Two short helical stretches, the loops beside them and a few neighboring strand residues form the surface that this nanobody covers on a DJ-1/PfpI domain-containing protein. The patch mixes charged, polar and nonpolar side chains. All structures and outcomes here come from computation, with no experiment behind them.

The target's sequence is: MEQHATTTQTKESGGDGQKLKGKTVAILATDGVEQVELTEPRKALEQAGAKTVLVSPKSGKIQAFRHLDRGDTFDVDLSIQQADPKAFDALFLPGGAHNPDQLRTVPEVVEFVRAFAVTGKPVAAICHAAWTLVEADVVRGKTMTSWPSLRKDLENAGATWVDRDVVVDKGWVTSRKPADIPAFVNKVIEEMTEPQHARAH

The starting nanobody, numbered sequentially rather than by an antibody scheme, is: EVQLVESGGGLVQPGGSLRLSCAASGFTFSDYMMSWVRQAPGKGLEWIGRIWDTGFTSYNPSLKSLVTISRDNSKNTLYLQMNSLRAEDTATYYCARLGTRGATVYDIWGQGTTVTVSS

Each candidate is compared with its parent, the best design so far.

What follows from Ser58Phe with Thr104Asn, where binder Ser58 in CDR2 rests against target Glu108 and Thr104 in CDR3 has no lasting contact?

The candidate scores far below the parent, and no reliable pose emerges. A bulky ring may not fit beside target Glu108, though either change could be responsible.

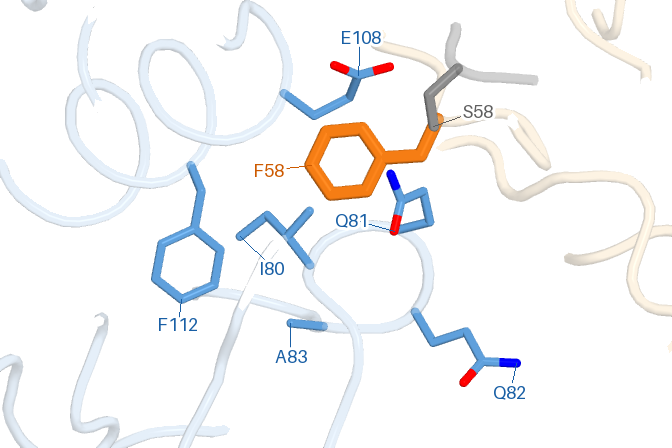
Ser58Phe is shown near target Gln81 and Glu108, with the old side chain gray, the new one orange and target residues blue. Dashes in these pictures mark polar contacts in a single prediction; the text counts only contacts that most of the models share.

How does Trp52Lys with Ser58Asn fare, when these CDR2 residues lie against target Pro85, Glu111 and Phe112, and against Glu108, respectively?

It is far inferior by the score and cannot be placed with confidence. Losing the broad ring over a partly nonpolar patch is a plausible cause.

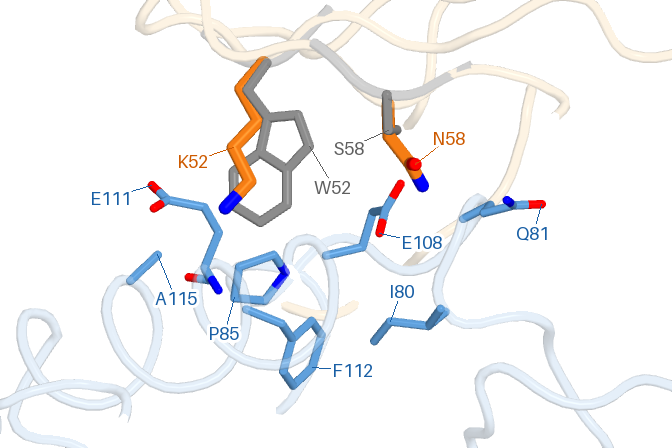
Trp52Lys and Ser58Asn are overlaid on the parent's pose near target Pro85, Glu108 and Phe112.

What about Met33Val with Arg101Asn, where Met33 in CDR1 meets target Asp84 and Pro85, and Arg101 in CDR3 grazes target Ala87?

Predicted binding is worse, so the starting design remains the parent. The pose is uncertain, leaving no contacts to explain the result.

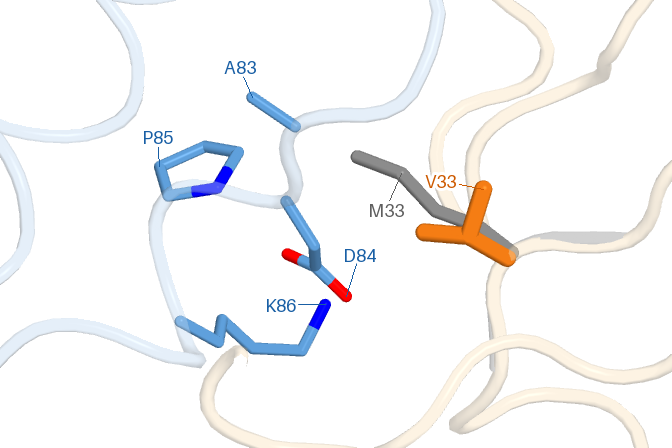
Met33Val is overlaid on the parent's pose beside target Asp84 and Pro85.

Suppose the same methionine undergoes Met33Ser, together with Ala103Gly at a CDR3 residue that brushes target Ala87: what happens?

This candidate scores far above the parent and replaces it. Binder Ser33 hydrogen-bonds to target Asp84, and Gly103 just reaches target Lys51. Elsewhere in the binder, Thr54 gains a hydrogen bond to target Glu111 and Thr100 settles against target Lys86, while Arg50 loses some contact with target Ile80 and Gln81. A small hydroxyl suits a carboxylate, and glycine may let CDR3 resettle, but the credit cannot be divided.

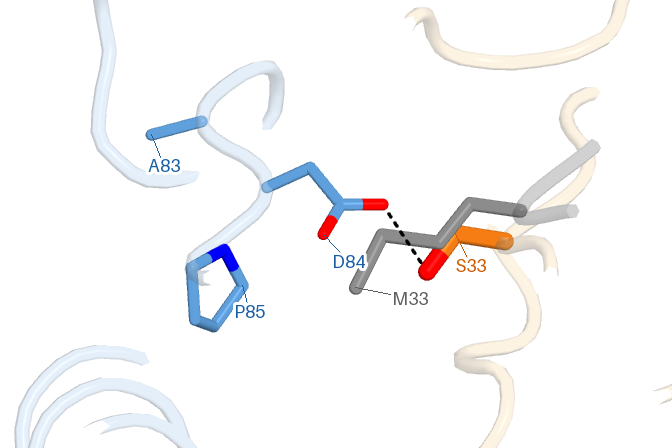
Met33Ser is shown with target Ala83, Asp84 and Pro85.

In CDR3, Thr100 now leans on target Lys86 and Arg101 skims target Ala87, so what do Thr100Arg and Arg101Ile do?

The pair is superior by the score and is carried forward. Binder Arg100 forms a salt bridge with target Asp84, although it lies against the similarly charged Lys86. Binder Ile101 still only skims target Ala87, and the backbone of Gly102 gains a hydrogen bond to target Lys51. The new polar contacts may outweigh the repulsion.

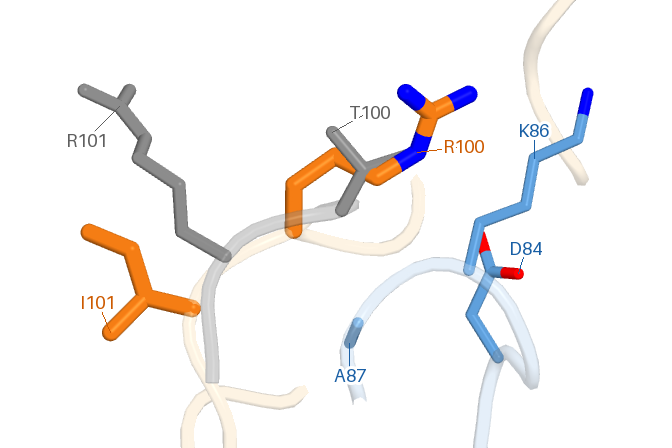
Thr100Arg and Arg101Ile appear with target Asp84, Lys86 and Ala87.

What comes of Val105Ala with Tyr106Leu in CDR3, where the valine sits against target Gln82 and the tyrosine has no steady partner?

The score is about level, and the parent stays. Binder Ala105 keeps the contact with target Gln82 and Leu106 touches it lightly, suggesting that valine's extra bulk is dispensable.

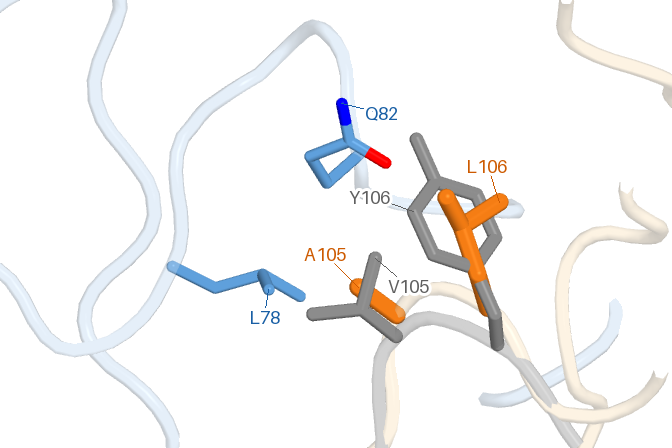
Val105Ala and Tyr106Leu appear with target Leu78 and Gln82.

How do Asp31Tyr and Thr54Val compare, given hydrogen bonds from the backbone of Asp31 in CDR1 to target Lys86, and from Thr54 in CDR2 to target Glu111?

The candidate is predicted to bind far worse, with no dependable pose. Valine lacks threonine's hydroxyl, and tyrosine removes a negative charge near a lysine. Either could matter.

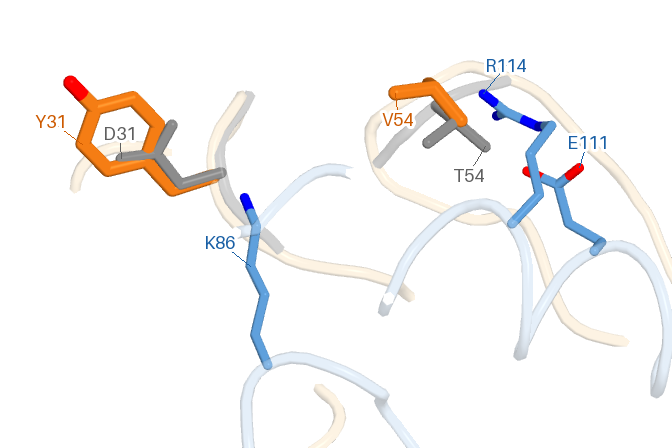
Asp31Tyr and Thr54Val are overlaid on the parent's pose near target Lys86 and Glu111.

What results from Ser33Asp with Phe56Ile, when binder Ser33 only brushes target Asp84 in this parent and Phe56 in CDR2 covers target Pro107, Glu108 and Glu111?

The score falls far below the parent's, and the placement is unresolved. The new aspartate probably repels target Asp84, and isoleucine may cover less surface than the ring.

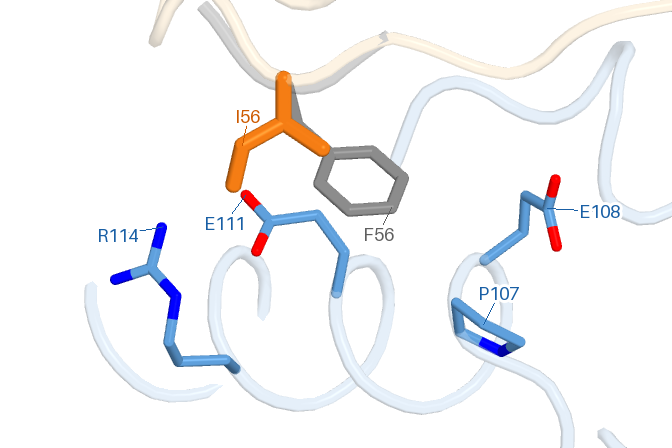
Phe56Ile is overlaid on the parent's pose near target Pro107, Glu108 and Glu111.

And Asp31Gln with Arg50Tyr, where binder Asp31 has its backbone bond to target Lys86, and Arg50 in CDR2 hydrogen-bonds to the target backbone at Gln81 and Ala83?

This pair is much inferior by the score and yields no trustworthy pose. Tyrosine is unlikely to match arginine's several donors to backbone carbonyls, though losing the charge of binder Asp31 may also count.

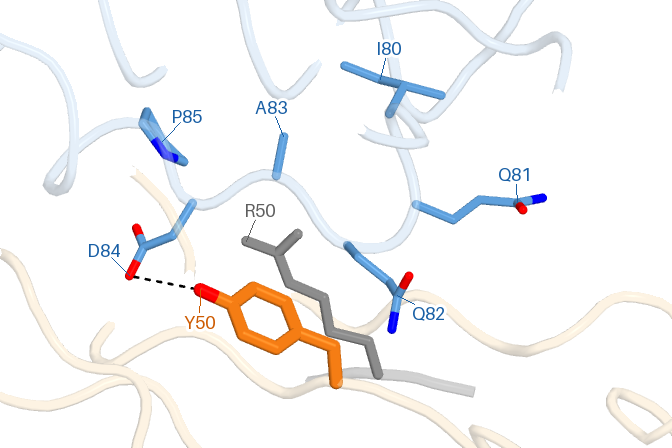
Arg50Tyr is shown with target Gln81, Ala83 and Asp84.

What does Trp52Lys do alone, with the binder's ring now resting on target Glu108 and Glu111?

Predicted binding is far worse, and no pose is convincing. Lysine might seem suited to two glutamates, but the site apparently needs tryptophan's broad surface more than an opposite charge.

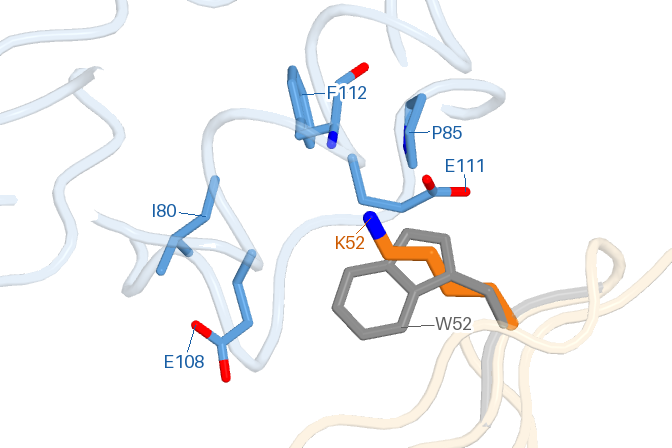
Trp52Lys is overlaid on the parent's pose among target Pro85, Glu108, Glu111 and Phe112.

How does Ser30Glu fare, at a CDR1 position with no stable target contact?

It scores about the same as the parent, which is retained. The glutamate finds no steady partner either, so it probably faces solvent.

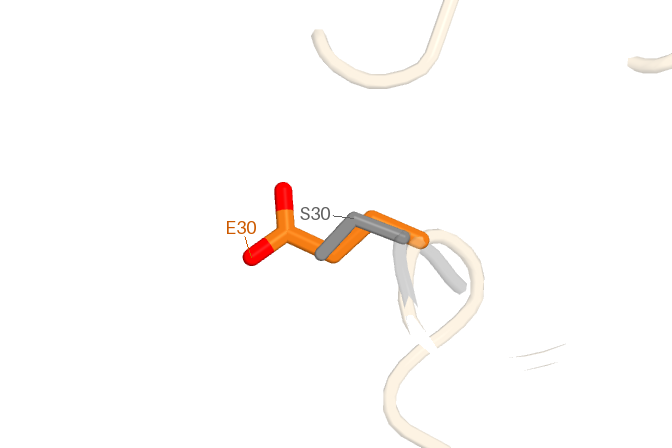
Ser30Glu is shown with no target residue near enough to draw.

What is the effect of Leu98Pro, where the CDR3 leucine lies against target Gln82?

The candidate scores below the parent. Binder Pro98 contacts target Asp84 instead, Gly102 gains a backbone hydrogen bond with target Ala87, and Trp52 loses its contact with target Glu108. Proline's shorter reach and rigid backbone may cost more than the new bond returns.

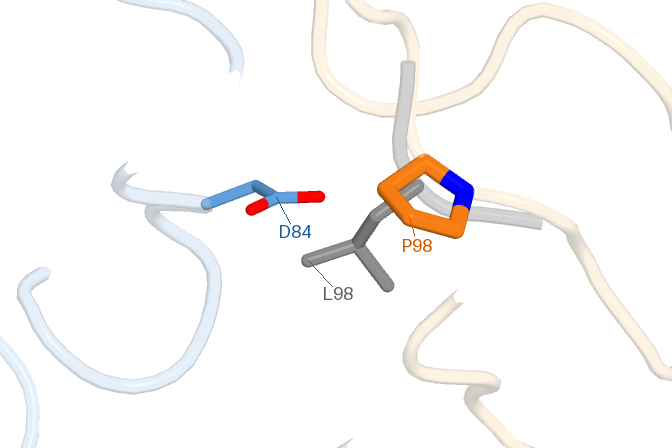
Leu98Pro is shown beside target Asp84, with the parent overlaid on the new pose.

What about Gly99Thr with Arg100Ile, where binder Gly99 grazes target Asp84 and Ala87, and Arg100 pairs with target Asp84 while leaning on Lys86?

By the score it is far inferior, and its pose is in doubt. Threonine may crowd the loop where glycine fits. The salt bridge is also removed, so the cause is not isolated.

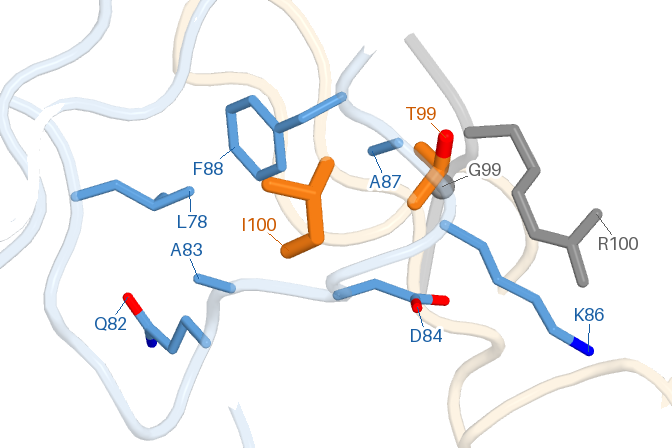
Gly99Thr and Arg100Ile are overlaid on the parent's pose near target Asp84, Lys86 and Ala87.

What happens with Ile101Arg and Val105Gly, when binder Ile101 skims target Ala87 and Val105 presses on target Gln82?

The candidate is predicted to bind better and becomes the parent. Binder Arg101 still skims target Ala87, and Gly105 only brushes target Leu78 and Gln82. However, binder Tyr106 now rests on target Gln82 and Gly102 bonds backbone to backbone with target Ala87, while Arg50, Trp52 and Phe56 in CDR2 shed some contact. Removing the valine may let CDR3 sit more snugly, though the changes are not separated.

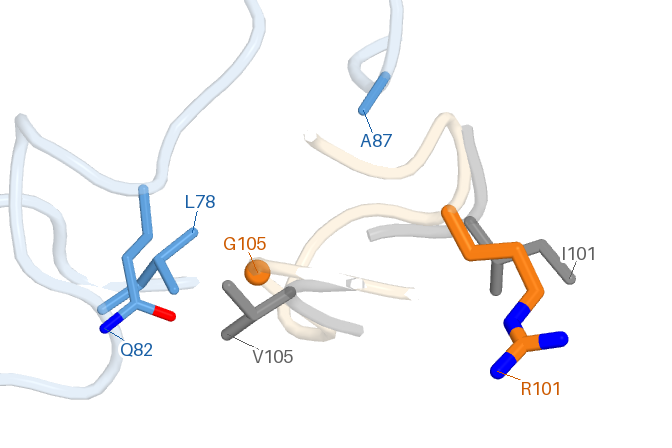
Ile101Arg and Val105Gly appear with target Leu78, Gln82 and Ala87.

With that glycine lightly touching target Leu78 and Gln82, how does Gly105Ser compare?

It scores below the parent. Binder Ser105 sits against target Gln82, Arg50 regains its bond to target Gln81, and Phe56 meets target Pro107 and Glu108. These gains do not explain the drop; perhaps the loop benefits from glycine's flexibility.

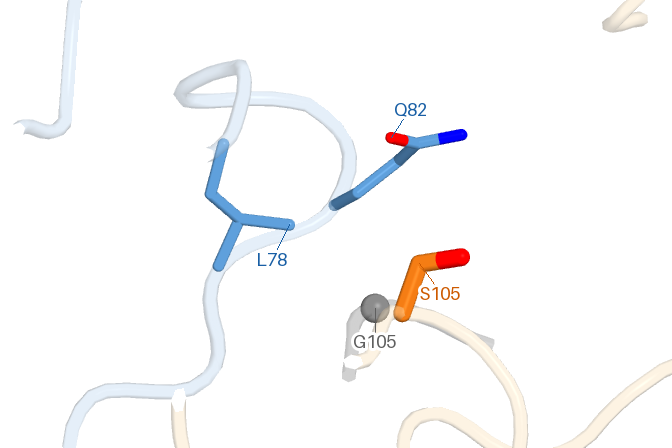
Gly105Ser is shown beside target Leu78 and Gln82.

What follows from Arg100Val, where the binder's arginine forms a salt bridge with target Asp84 and lies against Lys86?

This candidate is superior by the score, and the change is kept. Binder Val100 contacts target Lys86 without a like charge. Target Asp84 now takes a hydrogen bond from binder Ser33 and a salt bridge from Arg50, and binder Gly103 adds a backbone bond with target Ala87. Valine probably relieves repulsion while freeing the aspartate for other partners. Its resemblance to isoleucine also casts suspicion on Gly99Thr in the earlier pair.

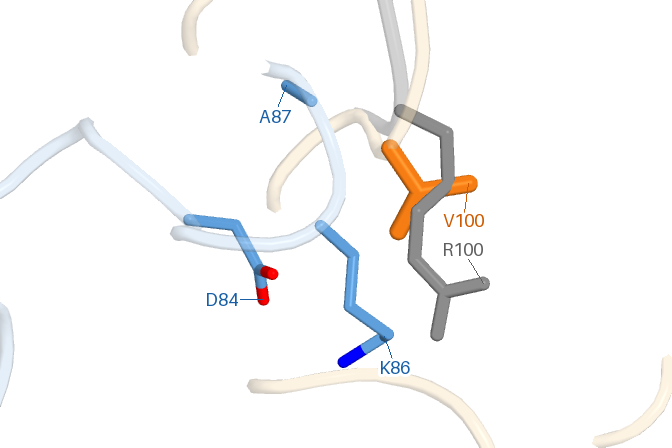
Arg100Val is shown with target Asp84, Lys86 and Ala87.

That candidate is the best overall and scores far above the start, differing from it by Met33Ser, Thr100Val, Ala103Gly and Val105Gly.

Its sequence is: EVQLVESGGGLVQPGGSLRLSCAASGFTFSDYSMSWVRQAPGKGLEWIGRIWDTGFTSYNPSLKSLVTISRDNSKNTLYLQMNSLRAEDTATYYCARLGVRGGTGYDIWGQGTTVTVSS

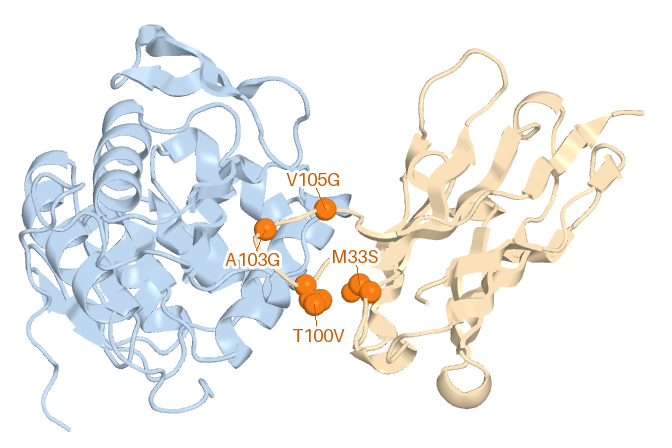
The final complex shows the target in pale blue and the binder in pale orange, with side chains that differ from the start as orange spheres.

The predictions favor a binder that meets the target's Gln81 to Ala87 stretch with matched polar groups. Target Asp84 is served by a small hydroxyl at binder position 33 and by Arg50, which also bonds to the target backbone. Target Lys86 takes a salt bridge from binder Asp53, a backbone bond from Asp31 and a compact, uncharged neighbor at 100. Binder aromatics Trp47, Trp52 and Phe56 cover the helical surface, with the clearest evidence for Trp52. In CDR3, Leu98 and Tyr106 lie against target Gln82, glycines 102 and 103 bond to the backbone of target Ala87, and glycine is favored at 105.

On the binder, the predictions argue against lysine at 52, proline at 98 and serine at 105. Less certainly, because the changes come in pairs, they also disfavor an acid at 33, added bulk at 58 or 99, and replacing Asp31, Arg50, Thr54 or Phe56.